# Side-chain substitutions in a nanobody against a bacterial DUF2917 protein

A β-sheet surface that mixes isoleucines with glutamates, threonines and glutamines poses an awkward chemical problem. A binder has to cover the hydrocarbon without stripping water from polar groups to which it offers no partner. The site considered here, on a bacterial DUF2917 domain-containing protein, is such a surface, and the binder is a nanobody (VHH). All structures and binding effects described here are computed, and none has been measured.

Target sequence: MSIDAHPGKAPLAPPAPRAWGSLVADRQTSQVLRLVLADRSVSFPIGELKRWEHIAGGQESLIIQTSREIVTVEGQHLTEVRQALDDVRLCELRSPATKATARTGPVVRRITIEPA

Starting nanobody: QVQLQESGGGLVQPGGSLRLSCAASGFTISSYNMSWVRQAPGEGREWVSYIRSSGSTTYYADSVKGRFTIARDNVKNTLYLLMDSLKSDDTAVYYCARSRHAFVPRRVLSLYDVWGQGTQVTVSS

Structure prediction before any mutation:
């Protein structure tokens, strides 16, 4: 689907809602990262996020190491998610209940949390 | 070529024991984190056990903890799974798998890049 840009985007354009997650407001930093799963939500204080690694290719994933757990995000086009983590602006990441097919932007297929 | 080959499967009675072997070729087993993964008939693959590339740190699924032991012989370039107190629920094809990176989740199977052909374990009275 082709979408024309709206004229006069600054400062009037509100951000489109993101199916995959949420960022804090401009010029702010996130205090927690909330993972929204099918049957529960899990929050990590930002200070618990120790390291993350984006693995490109056919089995694209983003691995987030916390103090006590390893979080694995499987999906597609995850660069924007990794950048949001880098910028300390990612406050929510959602695993959809059904398989999502986005034409642009990140698709989160599954989030797995396991002890380190 | 990089390969893994499992052996040692078979038919065993409940309460019995079995030792699986996984011979690696084309790479040095001590350089990679390694796992055993099983697949029961009609089911998805289930992670069983994991050993880190360095040292002797090991991890087990709750369903096998206390009954199974993963071990590695770096001289023979071989991974083992020692299975004791076998139950009918342990009936499955058992695979060994190589982790792609030293920093890798244990239970996310898409992150394993080399898999063996599997060996059948059947626990039946």
């Amino acid at each position: 689907m082709s979408i024309d840009a709206h004229p006069g985007k600054a400062p009037l354009a509100p951000p489109a809602p993101r199916a995959w997650g949420s960022l804090v407001a401009d010029r702010q930093t996130s205090q927690v990262l909330r993972l929204v799963l099918a049957d529960r939500s899990v929050s990590f204080p930002i200070g618990e996020l120790k390291r993350w690694e984006h693995i490109a290719g056919g089995q694209e994933s983003l691995i987030i190491q916390t103090s006590r757990e390893i979080v694995t995000v499987e999906g597609q086009h995850l660069t924007e998610v990794r950048q949001a983590l880098d910028d300390v602006r990612l406050c929510e990441l959602r695993s959809p209940a059904t398989k999502a097919t986005a034409r642009t932007g990140p698709v989160v297929r599954r989030i797995t949390i396991e002890p380190a | 070529q990089v390969q893994l080959q499992e052996s040692g499967g078979g038919l065993v009675q409940p309460g019995g024991s079995l030792r699986l072997s996984c011979a690696a070729s084309g790479f040095t087993i001590s350089s990679y984190n390694m796992s055993w993964v099983r697949q029961a008939p009609g089911e998805g693959r289930e992670w069983v056990s994991y050993i880190r590339s360095s040292g002797s740190t090991t991890y087990y699924a709750d369903s096998v903890k206390g009954r199974f032991t993963i071990a590695r012989d770096n001289v023979k370039n071989t991974l083992y799974l020692l299975m004791d107190s076998l139950k009918s629920d342990d009936t499955a094809v058992y695979y060994c798998a190589r982790s792609r990176h030293a920093f890798v989740p244990r239970r996310v199977l898409s992150l394993y890049d080399v898999w063996g052909q599997g060996t059948q374990v059947t626990v039946s009275s």

Numbering is sequential along each chain and follows no antibody scheme. The starting nanobody engages the target through CDR3, where all the substitutions lie. Binder H101, F103, P105 and L111 rest on a patch that includes target I55, I63 and I70. Binder R106 and R107 meet the target strand carrying E114, while binder V108 and S110 sit by target E74. Each step makes one substitution in the template, the best design so far, and is compared with it.

## Step 1: F103L

F103L leaves predicted binding essentially unchanged. The phenylalanine lies against target R51, I63 and Q65, whereas the smaller leucine only grazes target E53 and I63. The thinner contact carries no evident cost, which suggests that the aromatic ring is not essential. The template keeps F103.

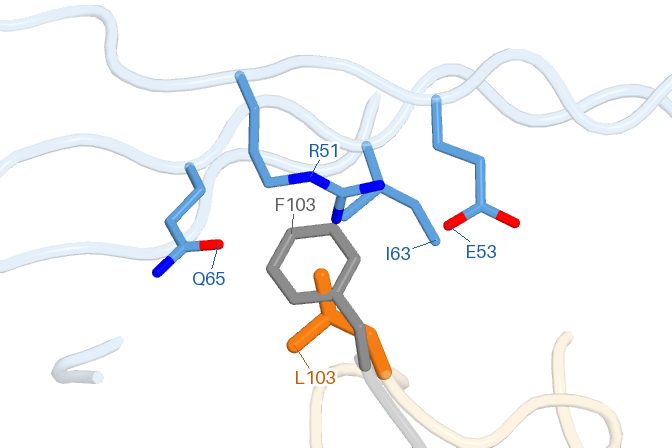
Binder F103L beside target R51, E53, I63 and Q65, with the old side chain in gray, the new one in orange and target residues in blue. In every panel, a dashed line is a polar contact in that particular model; only those that persist from model to model count as bonds in the text.

## Step 2: V108E

V108E brings a large predicted loss. Valine sits against target T72, E74 and T112, and with glutamate in its place the binder cannot be positioned reliably. A likely cause is that the new carboxylate would be partly buried beside that of target E74, adding repulsion to the cost of shedding water. V108 stays.

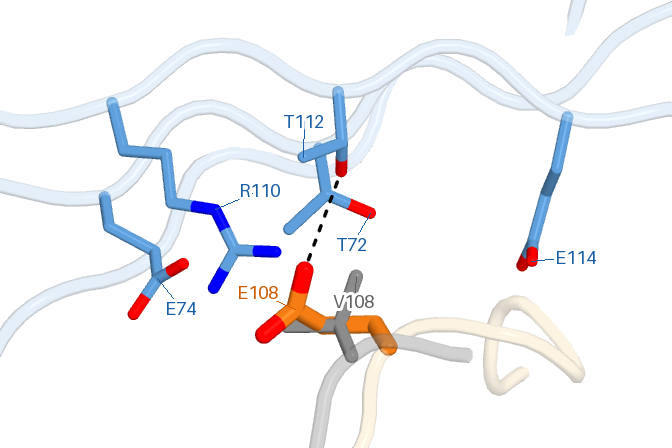
Binder V108E with target T72, E74, R110, T112 and E114.

## Step 3: P105A

With P105A, the modelled interface improves. Proline rests on target I63 and I70, while alanine lies against target E114. Binder R106 also gains a salt bridge to that glutamate, although binder F103 loses contact with target Q65. Removing the proline ring may free the backbone to settle where the charges can pair. P105A enters the template.

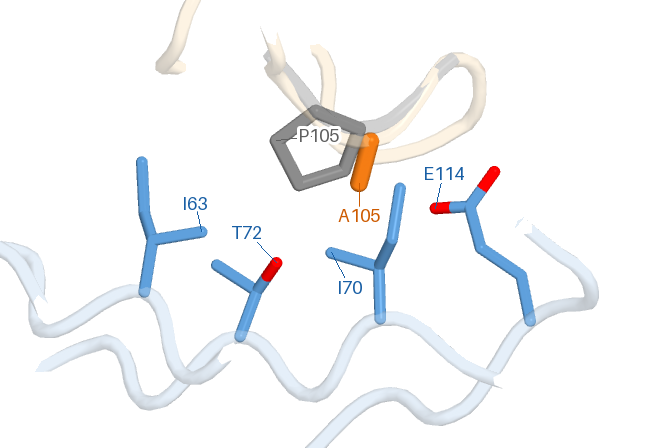
Binder P105A with target I63, I70, T72 and E114.

## Step 4: R100E

R100E is expected to hurt badly. The arginine only brushes target I55, yet the glutamate variant has no dependable bound arrangement. So light a contact does not explain the result. Reversing the charge near a glutamate-rich surface may be responsible, or the arginine may help shape CDR3. The template retains R100.

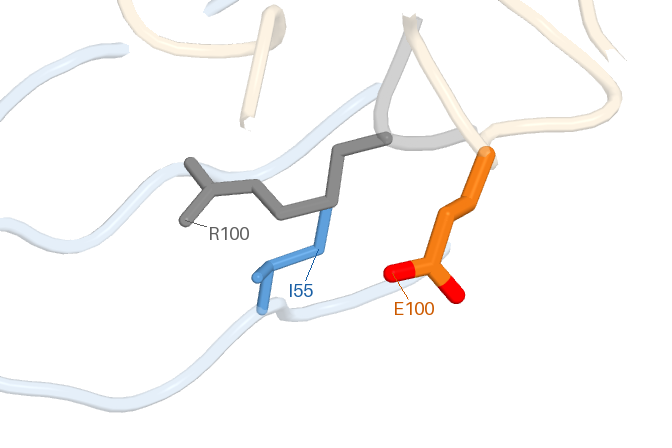
Binder R100E near target I55, with the variant laid onto the template's pose.

## Step 5: F103L

F103L, now made alongside A105, outperforms the template in silico. In this background the phenylalanine leans only on target R51. Leucine reaches target I55 and I63, a natural match of branched aliphatic side chains, and neighbouring binder V104 gains contact with target Q65 and I70.

Only P105A separates this comparison from step 1, so the value of leucine depends on position 105, perhaps through the shape of the loop. F103L joins P105A in the template.

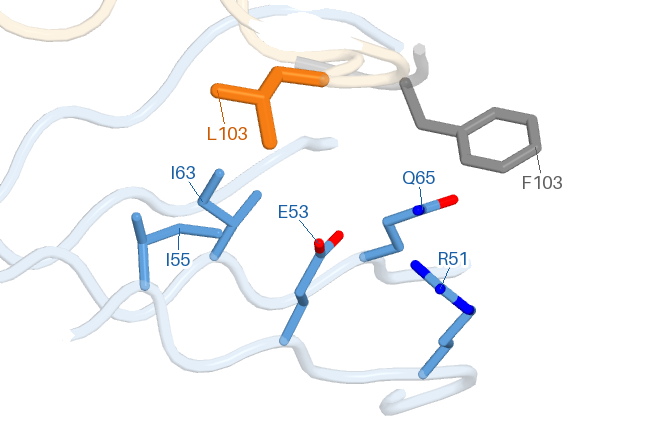
Binder F103L with target R51, E53, I55, I63 and Q65.

## Step 6: A105D

Predicted binding is sharply reduced by A105D. In the current template, alanine lightly touches target I70, T72 and E114, and with aspartate no convincing complex emerges. A carboxylate between an isoleucine and a glutamate would probably be both poorly solvated and repelled. A105 is kept.

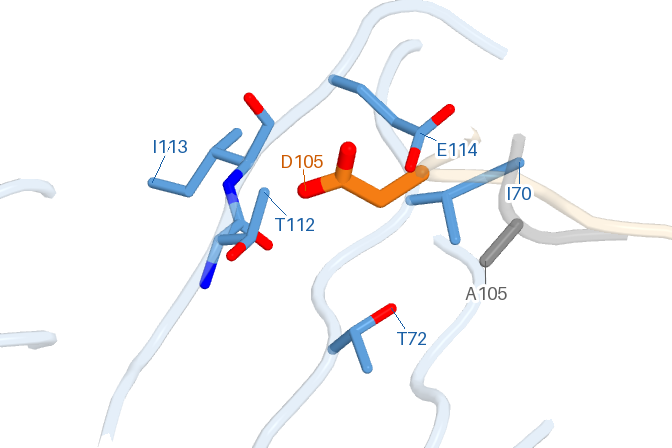
Binder A105D laid onto the template's pose, with target I70, T72, T112, I113 and E114.

## Step 7: V108T

The modelled interface deteriorates markedly with V108T. Threonine preserves the packing against target T72 and E74 and adds a hydrogen bond to T72, but it loses valine's contact with target T112.

The two side chains are nearly the same shape, with a hydroxyl replacing a methyl. The inference is that this spot rewards nonpolar contact with the carbon atoms of its polar neighbours, and that the hydrogen bond does not repay the desolvation of the hydroxyl. Valine remains.

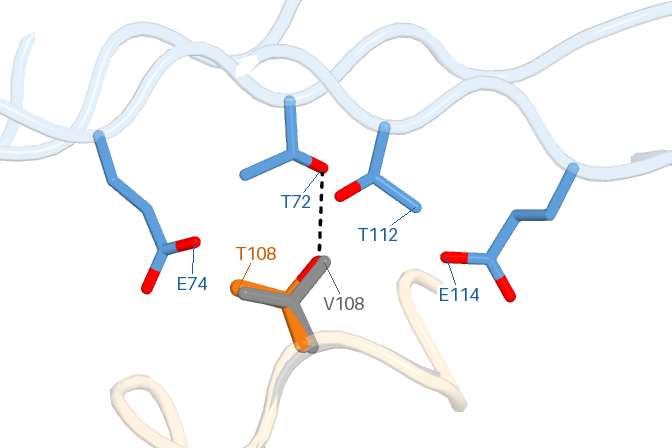
Binder V108T with target T72, E74, T112 and E114.

## Step 8: A105F

A105F underperforms in silico by a wide margin. Where alanine skims target I70, T72 and E114, the much larger phenylalanine skims only E114, and binder V104 comes away from target Q65. The ring seems to find no pocket and to disturb the adjacent loop. Together with proline and aspartate, it points to a position suited to a small, uncharged residue. Alanine stays.

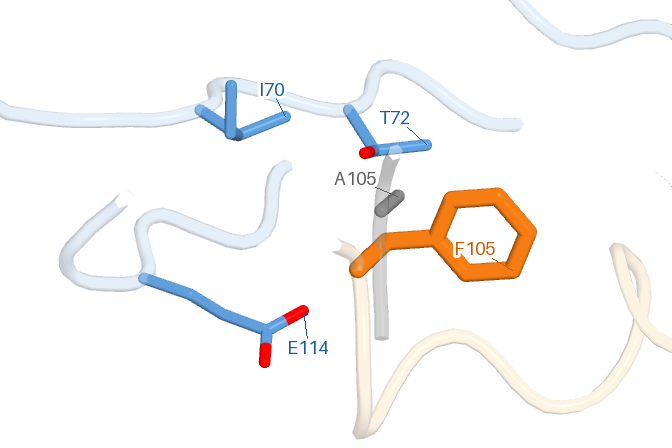
Binder A105F with target I70, T72 and E114.

## Step 9: R106Y

A large predicted loss follows from R106Y. Arginine forms a salt bridge with target E114, hydrogen-bonds to it through the binder backbone, and also bonds to the backbone of target P115. Tyrosine keeps the hydrogen bonds and lies against these same residues, and binder Y59 gains a hydrogen bond to the backbone of target A116. The salt bridge disappears, however, and the added contacts apparently cannot replace what the guanidinium group supplies. R106 is retained.

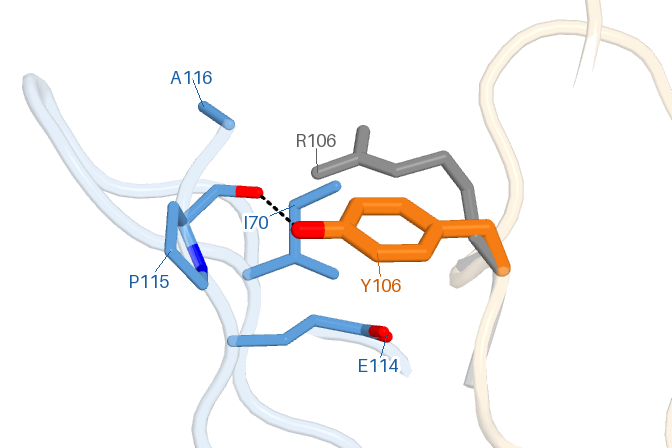
Binder R106Y with target I70, E114, P115 and A116.

## Step 10: L111K

L111K is expected to hurt severely. Leucine makes only glancing contact with target S61, I63 and T72, but the lysine variant cannot be placed on the target with any certainty. Leucine may shelter this uncharged patch or support the fold of CDR3, and a charged amine would suit neither role. The template keeps L111.

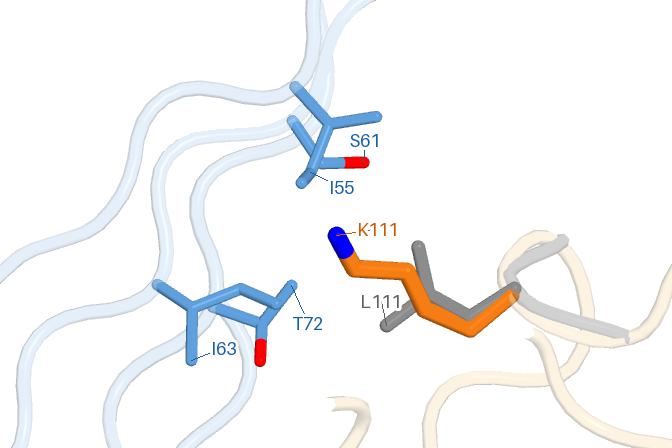
Binder L111K laid onto the template's pose, with target I55, S61, I63 and T72.

## Step 11: R106K

With R106K, predicted binding is greatly reduced. Lysine reproduces the salt bridge to target E114 and the hydrogen bonds to target E114 and P115, so the contacts at this position do not explain the loss. Elsewhere, binder V104 leaves target Q65 and I70, while binder L103 picks up target Q65 and binder H101 bonds to target E53.

The shorter side chain may hold the loop differently. Since tyrosine also falls short, arginine's reach and flat head group probably matter along with its charge. Arginine stays.

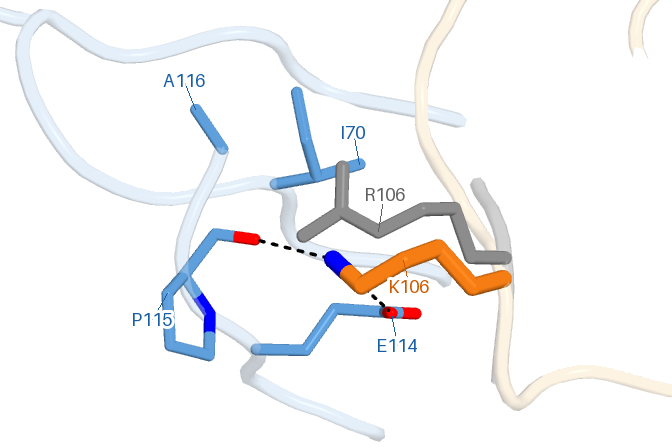
Binder R106K with target I70, E114, P115 and A116.

## Step 12: V108K

V108K heavily underperforms the template in silico. Valine's seat on target T72, E74 and T112 gives way to a complex with no well-defined arrangement, even though lysine could in principle pair with target E74. Negative, neutral polar and positive replacements all fare poorly, which supports a preference for a compact hydrophobic side chain. V108 remains.

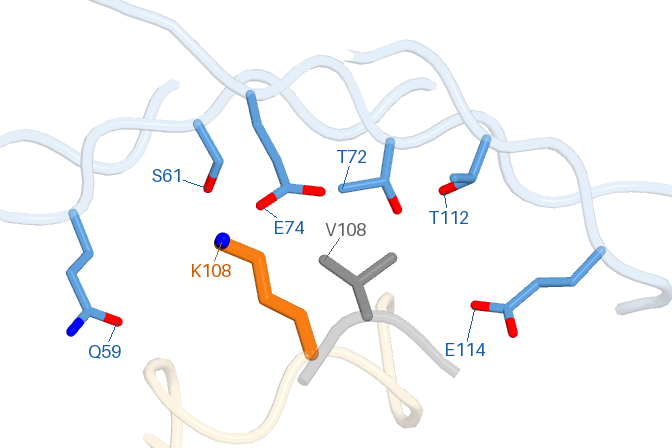
Binder V108K with target Q59, S61, T72, E74, T112 and E114.

## Step 13: R100K

R100K gives a predicted loss. Arginine's faint touch on target I55 goes, lysine finds no consistent partner, and binder V104 loses contact with target Q65. The penalty is milder than that of R100E, although the templates differ. This would fit positive charge providing part of arginine's value, and its length or hydrogen bonding the rest. R100 is kept.

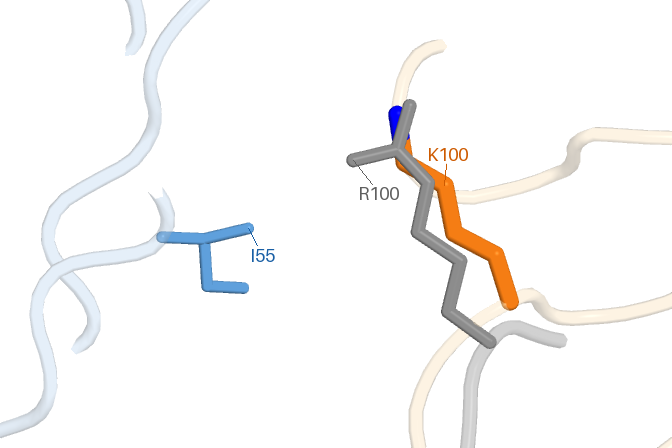
Binder R100K near target I55.

## Step 14: H101S

Predicted binding is improved by H101S. In this template the histidine has no persistent contact with the target, whereas serine hydrogen-bonds to target E53. The backbone of binder A102 now bonds to that glutamate too, and binder R100 settles against target I55 and bonds to the backbone of target Q59. Binder V104 gives up target Q65.

A small hydroxyl side chain is a good partner for a carboxylate, and it plausibly lets this whole stretch of CDR3 approach the sheet. H101S is carried forward with P105A and F103L.

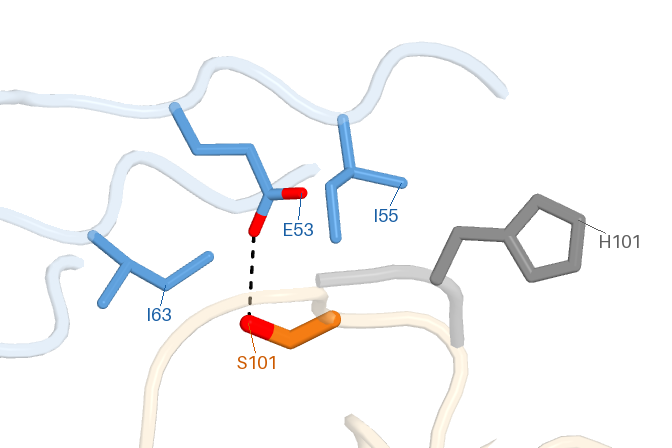
Binder H101S with target E53, I55 and I63, the previous binder laid onto the new pose.

## Step 15: S101W

Under S101W, the modelled interface deteriorates drastically. The hydroxyl that bonds to target E53 is removed, and the variant has no reliable binding mode. Tryptophan is probably too bulky for a close approach, in line with serine's advantage over histidine. The template retains S101.

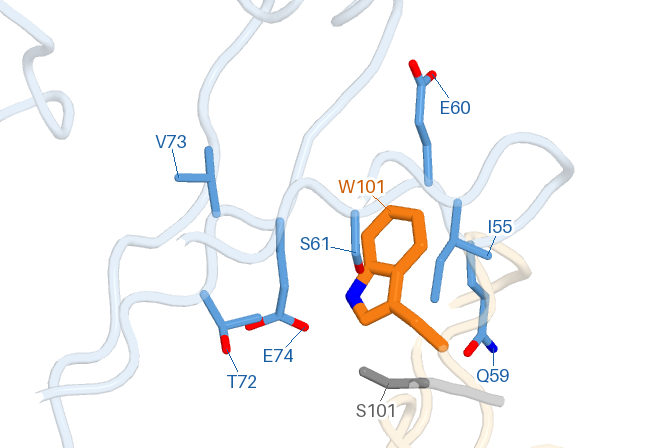
Binder S101W laid onto the template's pose, with target I55, Q59, E60, S61, T72, V73 and E74.

## Step 16: A102T

A102T makes no appreciable difference to predicted binding. The backbone hydrogen bond to target E53 persists, and the threonine side chain also bonds to that glutamate. The new bond may merely offset those that the polar groups would otherwise make with water. A102 stays in the template.

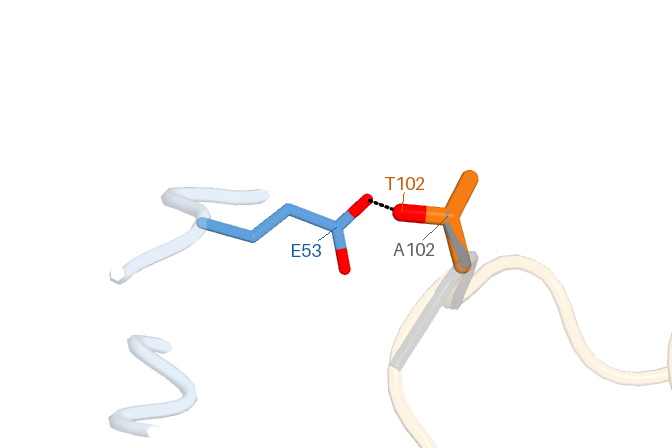
Binder A102T beside target E53.

## Step 17: R106G

R106G produces a steep predicted loss. Glycine has no side chain to form the salt bridge with target E114, and the position of the binder becomes uncertain. Its flexibility may also loosen the segment that hydrogen-bonds to target E114 and P115. As with tyrosine and lysine, the template keeps arginine.

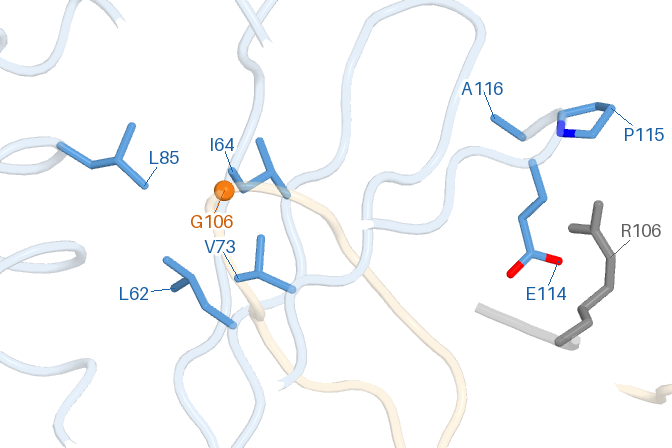
Binder R106G laid onto the template's pose, with target residues including E114, P115 and A116.

## The design with H101S, F103L and P105A

The best design overall is the template from step 14, which carries H101S, F103L and P105A. It far outperforms the starting nanobody in silico, and its interface is predicted with confidence.

Final nanobody: QVQLQESGGGLVQPGGSLRLSCAASGFTISSYNMSWVRQAPGEGREWVSYIRSSGSTTYYADSVKGRFTIARDNVKNTLYLLMDSLKSDDTAVYYCARSRSALVARRVLSLYDVWGQGTQVTVSS

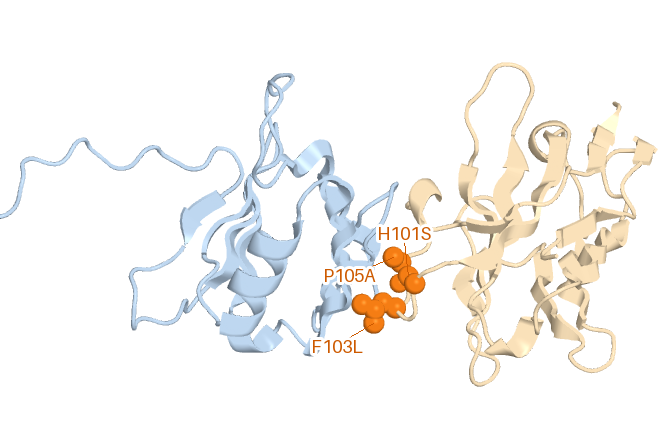
The whole final complex, with the target in pale blue, the binder in pale orange and the side chains changed by H101S, F103L and P105A as orange spheres.

## What this target wants from a binder

The predictions favor a CDR3 that covers the target's isoleucines with aliphatic side chains and gives its glutamates polar partners. Binder R106 pairs with target E114, supported by backbone hydrogen bonds from itself and binder R107. Binder S101 and the backbone of A102 engage target E53, and binder R100 reaches target I55 and Q59. At both 100 and 106, arginine is preferred even to lysine.

For nonpolar contact, the models favor valine at binder position 108, against target T72, E74 and T112, and leucines at 103 and 111, against target I63. The advantage of L103 appears only once alanine replaces proline at 105. Binder V104 lies on target I70 and A116, and binder S110 bonds to target E74, but these positions, like 107, are untested. Position 102 accepts alanine or threonine.

The predictions argue against acidic residues at binder positions 100, 105 and 108, lysine at 108 or 111, and large rings at 101 or 105. An added hydrogen bond is not enough to justify a substitution: a hydroxyl is expected to help at 101, to change little at 102 and to hurt badly at 108.